The starting design is a 114-residue nanobody, modelled against the protein component of ribonuclease P from Zooshikella. It sits across strands, loops and a stretch of helix on the target, using framework residues as well as its three CDR loops.

Target sequence: MRQVFPKRFRLLTSADYRCVFDQCSIRVPHKFLLMLASPSKSEQSRLGVIVSKKIAKKAVQRNRIKRLFRESYRLTHNQLPALDIVILARPGLTELENEQIFGLLRQSWQRLNKRAATQKYL

Starting nanobody: QVQLVESGGGLVQAGGSLRLSCAASGSILKGGEMGWYRQAPGKQRELVAAIFVFIEEYYADSVKGRFTLSRDNAKNTVYLQMNSLKPEDTAVYYCNVILDEEYWGQGTQVTVSS

In silico complex, binder last:
Amino acid sequence: MRQVFPKRFRLLTSADYRCVFDQCSIRVPHKFLLMLASPSKSEQSRLGVIVSKKIAKKAVQRNRIKRLFRESYRLTHNQLPALDIVILARPGLTELENEQIFGLLRQSWQRLNKRAATQKYL
Amino acid sequence: QVQLVESGGGLVQAGGSLRLSCAASGSILKGGEMGWYRQAPGKQRELVAAIFVFIEEYYADSVKGRFTLSRDNAKNTVYLQMNSLKPEDTAVYYCNVILDEEYWGQGTQVTVSS
């Protein structure tokens, strides 16, 4: 099965990630993950993912989480405004089942959309 | 409920140093993302430095090498050591902590005269 995550939807460089951190207009926290977002320079959203070795020591675990993040984005990206988005894994995320992680991501995307529409940072 | 109180701001000449403190009450800083933001008059708030849980400290390019972020978990306090200050560092500096929600301090003014 072809992975549907072409380069136009990805943050590709450290500079891309740095721009999100620097401007970080929207933050959507959760116990097991954090979404950071800033306005994109392109006409569509882009995704970056961070799963550090401190969160998941085995590469297979890091790749599992990254795949779930990217899959969830693929299903939602048409409904997102033009934001550059970074998802950061937090401790405990790898202990959840795939369905639980996918559910958390759906809830977080909904919160991201709501905050982007209102532009509230309180 | 978490309350954040910044201190340590003031007026300093270019080249000088200041140490900002952010004392948290009502919660523990460990396990959360924390950082310092600044906002100059007429500009948007920008990230200065941050500690993200289980990743390395992050510094904006404009302050890298001059500013140092640290924390004292026993005192529930985060510090920003600012060296070699420049007039363009003049801003209100805000402490930010991200736990289950996002928390902000009231801000402390830093003014760097030329």

Numbering is sequential along each chain and follows no antibody scheme. All structures and effects here are computed rather than measured, with each outcome resting on how a predicted interface is rated.

In the binder's CDR1, E33 forms a salt bridge with target R90. In CDR2, F52 and Y58 rest on target F21, while V53 and F54 meet target P91. In CDR3, I98 and L99 make backbone hydrogen bonds to target R90, and E102 pairs with target R27. From the framework, Y37 and W104 also reach target R27, L47 lies against target F21 and D22, and D61 pairs with target R18.

## Step 1: F52D and Y58E

What's the likely effect of F52D with Y58E? Likely a large loss in predicted binding against the starting design, which remains the running best. Binder F52 covers target F21 and L36, while Y58 lies on target R18 and F21 and hydrogen-bonds to D22 and the R18 backbone. The variant cannot be placed reliably, so its contacts are unknown. Carboxylates plausibly suit this largely hydrophobic patch poorly, especially beside acidic D22.

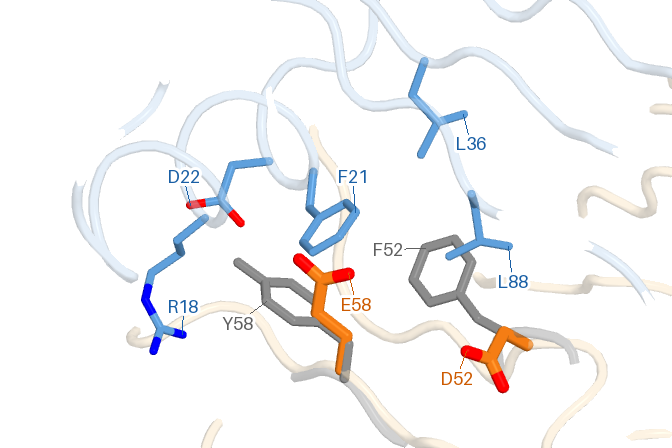
F52D and Y58E, laid onto the earlier pose near target R18, F21, D22 and L36, with old side chains gray, new ones orange and target residues blue. In every panel, a dashed line is a polar contact in that particular model; a bond that most other predictions lack is treated as absent in the text.

## Step 2: Y58K and L99P

Do Y58K and L99P damage the interface? Yes, predicted binding suffers badly, and no dependable pose emerges. Lysine lacks the ring that binder Y58 sets against target F21, and it would bring positive charge near target R18. Proline may distort the backbone through which binder L99 bonds to target R90. Either mutation could be responsible.

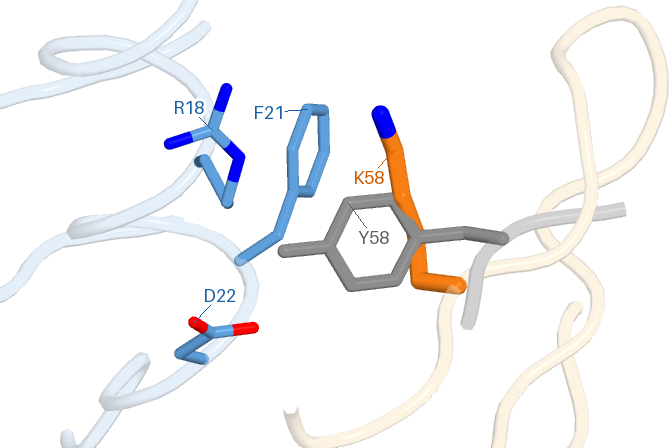
Y58K beside target R18, F21 and D22.

## Step 3: F54G and I98Y

Does F54G with I98Y improve recognition of the target? No, predicted recognition worsens sharply, leaving the binder's position uncertain. Glycine removes the binder ring that touches target K54, I55 and P91. Tyrosine may be too large for the spot where binder I98 fits against target R27, P29 and L34. This step cannot separate the two effects.

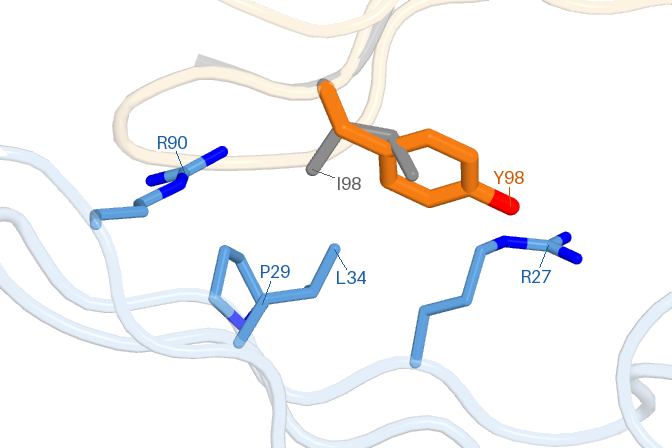
I98Y, laid onto the earlier pose, with target R27, P29, L34 and R90.

## Step 4: F54W and E102Y

Is F54W with E102Y favourable or unfavourable for binding? Strongly unfavourable in the prediction, which settles on no clear arrangement. Tyrosine cannot keep the salt bridge from binder E102 to target R27. Tryptophan may also crowd the site that binder F54 occupies, beside target K54, I55 and P91.

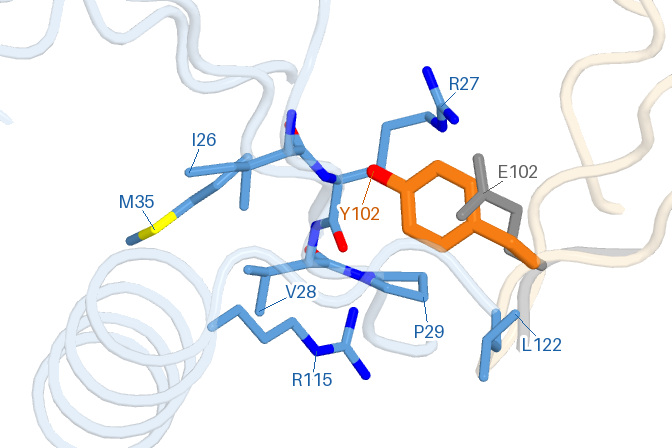
E102Y, laid onto the earlier pose, with target residues including R27, P29 and R115.

## Step 5: Y58V and I98W

What are Y58V and I98W likely to do? They are predicted to weaken binding greatly, and the new contacts cannot be read with confidence. Valine has neither the reach of binder Y58 toward target F21 nor its hydroxyl for hydrogen bonding. Tryptophan demands much more room than binder I98 takes up against target P29 and L34. Both may contribute.

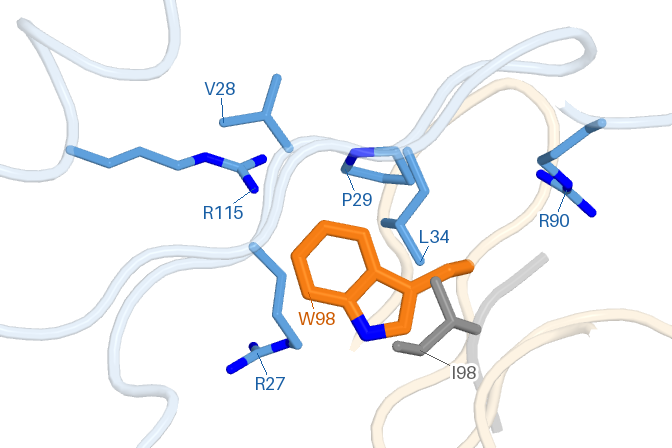
I98W among target residues including R27, P29, L34 and R90.

## Step 6: I98E and L99Q

Would I98E with L99Q harm the interface? Yes, binding is expected to suffer heavily, and the variant has no well-defined placement. The original binder residues hydrogen-bond to target R90 through their backbones, which the replacements could in principle still do. The likelier problem is therefore in the side chains, perhaps the charge placed against nonpolar target P29 and L34.

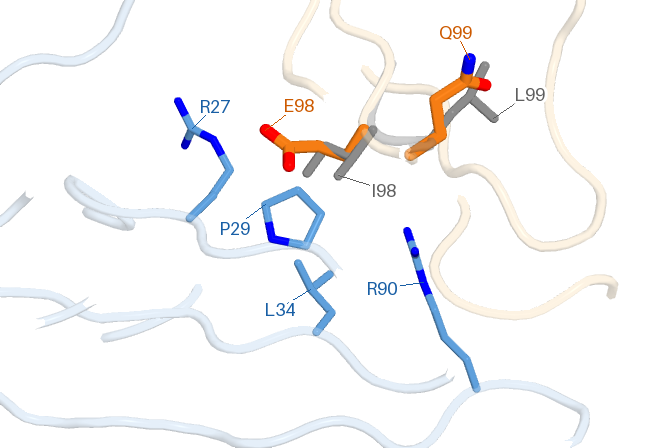
I98E and L99Q, laid onto the earlier pose, with target R27, P29, L34 and R90.

## Step 7: E33V

Does E33V confer improved recognition? No, modelled recognition is far worse, and this mutation alone is enough to leave the pose in doubt. Binder E33 touches target L34 and forms a salt bridge with target R90. Valine could offer nonpolar contact but cannot pair with arginine, which suggests that the negative charge matters here.

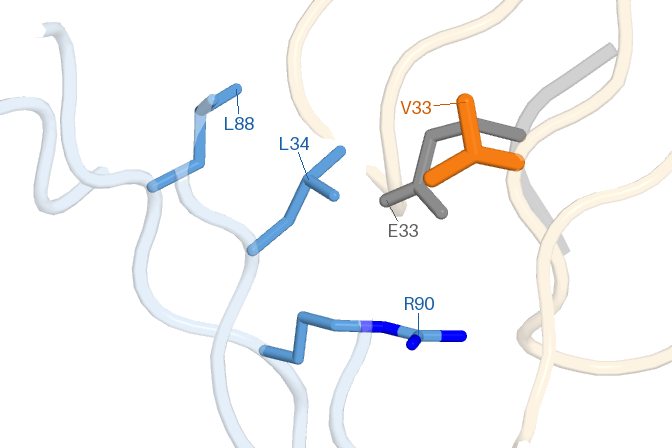
E33V near target L34, L88 and R90.

## Step 8: M34V and F54V

Are M34V and F54V favourable or unfavourable? Favourable for predicted binding, and both carry forward into a new running best. Binder V54 gives up the backbone hydrogen bond to target S52 and the contacts with target K54 and P91. It keeps target I55 and now reaches target I50 and L88, aliphatic partners that suit valine.

Nearby, binder I55 gains contact with target F21 and binder E56 pairs with target K54, although binder I98 leaves target L34. The smaller side chain may let CDR2 settle differently. Binder position 34 makes no lasting contact before or after, but an indirect contribution remains possible.

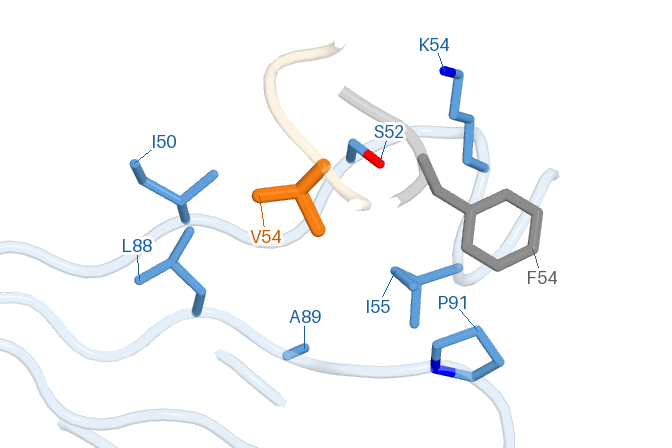
F54V with target I50, S52, K54, I55, L88 and P91.

## Step 9: Y58P and D100N

What's the likely effect of Y58P with D100N? A large predicted loss against the running best, with no trustworthy pose. Binder D100 only grazes target P29 and R111, whereas Y58 rests on target R18 and F21 and hydrogen-bonds to D22. Proline, which removes the aromatic ring and constrains the backbone, is the more plausible cause, though it is not tested alone.

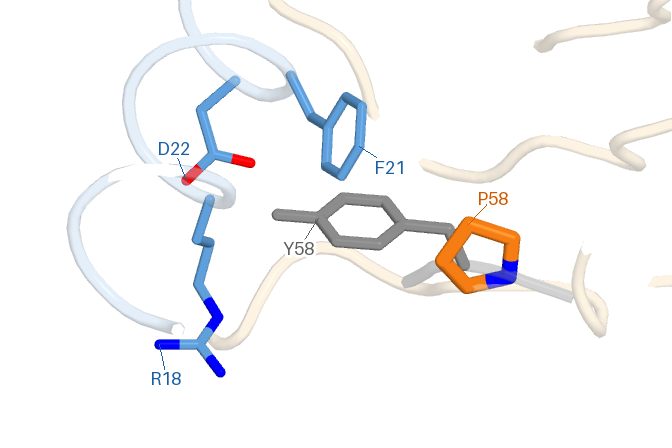
Y58P, laid onto the earlier pose, with target R18, F21 and D22.

## Step 10: E33D and V54G

Do E33D and V54G damage the interface? No, they are predicted to benefit binding, and both join M34V in the running best. The shorter binder D33 loses target L34 but keeps the salt bridge with R90. Binder G54 trades valine's hydrophobic contacts for a backbone hydrogen bond to target S52.

Binder F52 and I98 now touch target L34, and binder E102 gains a salt bridge with target R115, while the contacts that binder I55 and E56 gained in step 8 disappear. A shorter acid may leave its neighbours more room, and glycine may relax the loop. Since glycine is acceptable here, I98Y becomes the stronger suspect in step 3, although the surrounding sequence differs.

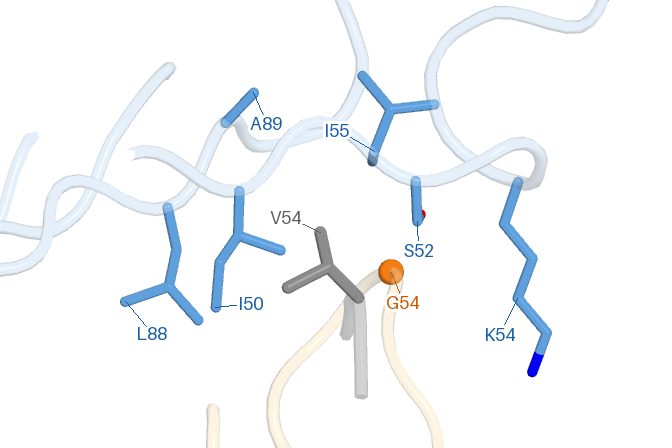
V54G with target I50, S52, K54, I55 and L88.

## Step 11: F52L and D100S

Do F52L and D100S improve recognition? No, predicted recognition worsens. Binder F52 spans target F21, L34, L36 and L88, whereas leucine reaches only F21 and L88. Binder position 100 just brushes target P29 either way. Binder I55 gains target I50, but binder E102 loses its pairing with target R115. Thinner coverage of the hydrophobic patch is a reasonable explanation.

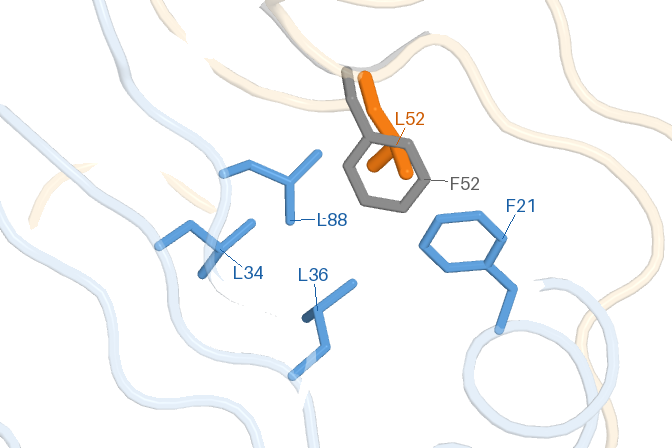
F52L against target F21, L34, L36 and L88.

## Step 12: D33Y and F52Q

Is D33Y with F52Q favourable or unfavourable? Very unfavourable for computed binding, and the complex is too uncertain to show new contacts. Tyrosine removes the charge that pairs with target R90, while glutamine puts a polar amide where the binder's ring covers target F21 and the nearby leucines. Each could be costly.

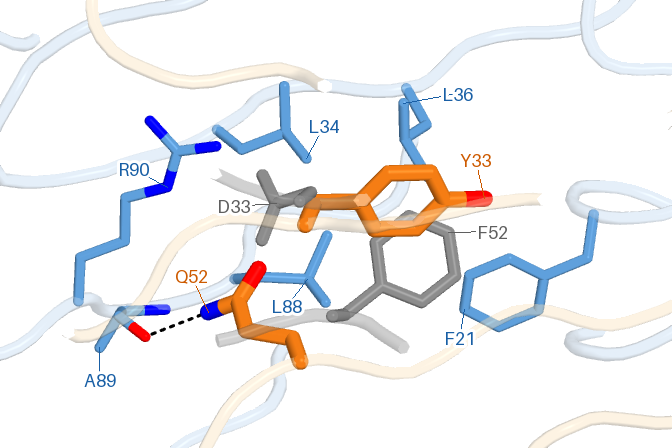
D33Y and F52Q with target F21, L34, L36, L88 and R90.

## Step 13: I55D and Y58R

What should be expected from I55D with Y58R? A large loss in predicted binding, even though the variant still takes up a readable pose. Binder D55 leaves target L88 for a salt bridge with target K54. Binder R58 still touches target F21 but loses tyrosine's contacts with R18 and D22, hydrogen bonds included.

The salt bridges from binder D61 to target R18 and from binder E102 to target R115 also go, as does binder F52's contact with target L88. The new charge pair and a new hydrogen bond from binder N96 to target R27 apparently cannot compensate.

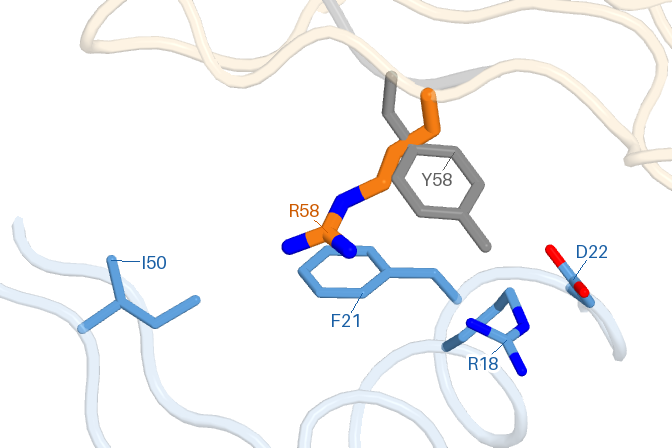
Y58R with target R18, F21, D22 and I50.

## Step 14: D33Q and F52L

Would D33Q with F52L hurt the interface? Yes, predicted binding falls steeply, and no reliable placement remains. Glutamine can hydrogen-bond but cannot replace binder D33's salt bridge with target R90, and leucine offers the patch around target F21 less surface. F52L accompanies a milder loss in step 11, so the missing charge probably adds to the damage.

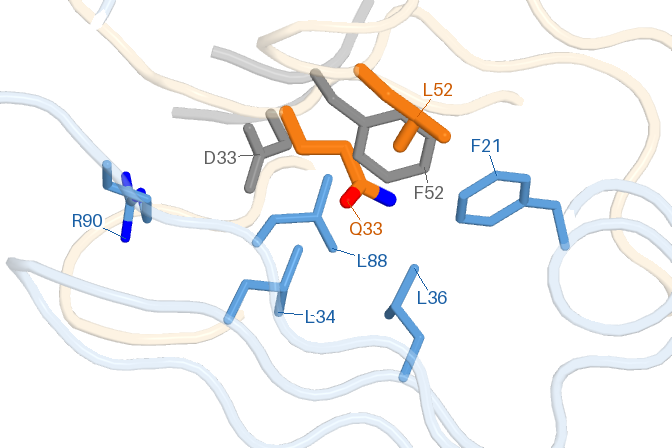
D33Q and F52L with target F21, L34, L36, L88 and R90.

## Step 15: E102D

Does E102D confer improved recognition? Yes, predicted recognition improves, and the mutation enters the running best. Binder D102 keeps its contact and salt bridge with target R27 while giving up target R115. Binder Y37 gains a hydrogen bond to target R27, binder R45 meets target C24, and binder Y58 settles against target D22, though binder F52 loses target L34. The shorter acid may let the framework sit closer to the target.

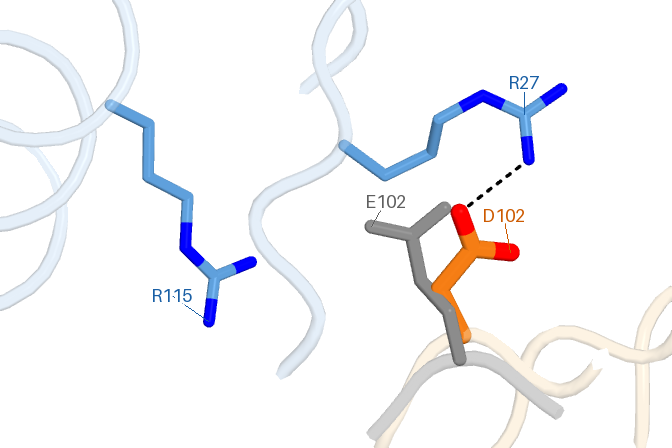
E102D with target R27 and R115.

## Step 16: G54P and I55L

Are G54P and I55L favourable or unfavourable? Unfavourable for predicted binding, so neither is kept. Binder G54 only skims target S52, whereas proline touches target K54 and I55 and makes a backbone hydrogen bond to K54. Binder L55 keeps target I50 and L88 but loses F21. Binder Y58 gains a hydrogen bond to target R18 while losing its packing against D22. Reduced coverage of target F21 or a stiffer loop may outweigh the gains, but the contacts do not settle the cause.

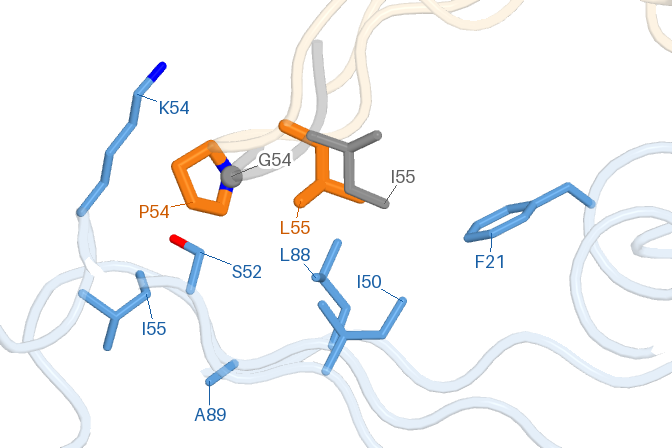
G54P and I55L with target F21, I50, S52, K54, I55 and L88.

## What the target wants

The overall best design carries E33D, M34V, F54G and E102D. It is predicted to bind far better than the start, and its interface is modelled with confidence.

Final nanobody: QVQLVESGGGLVQAGGSLRLSCAASGSILKGGDVGWYRQAPGKQRELVAAIFVGIEEYYADSVKGRFTLSRDNAKNTVYLQMNSLKPEDTAVYYCNVILDEDYWGQGTQVTVSS

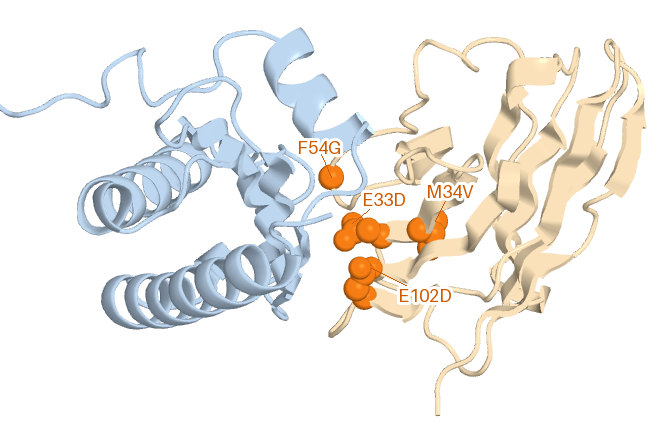
The final complex, with the target pale blue, the binder pale orange and the side chains that differ from the start as orange spheres.

The predictions favour acidic residues at binder positions 33 and 102, facing target R90 and R27. Aspartate beats glutamate on its own at 102, while at 33 its gain is shared with V54G. They also favour hydrophobic cover over target F21, L36, I50 and L88, supplied by binder F52 and I55. Binder Y58 adds a ring against target R18 and F21 and a hydrogen bond to D22, and binder I98 fits against target R27, P29 and L34. Position 54 can be small, with valine and glycine each appearing in an improved design.

Backbone hydrogen bonds from binder I98 and L99 to target R90 support this core, as do framework contacts with target R18, D22, C24 and R27.

The predictions argue against removing either acid, making 52, 55 or 98 polar or charged, enlarging 98, shrinking 52 or replacing Y58. Apart from the loss of charge at 33, these warnings rest on paired mutations, so each position's share of the effect is uncertain.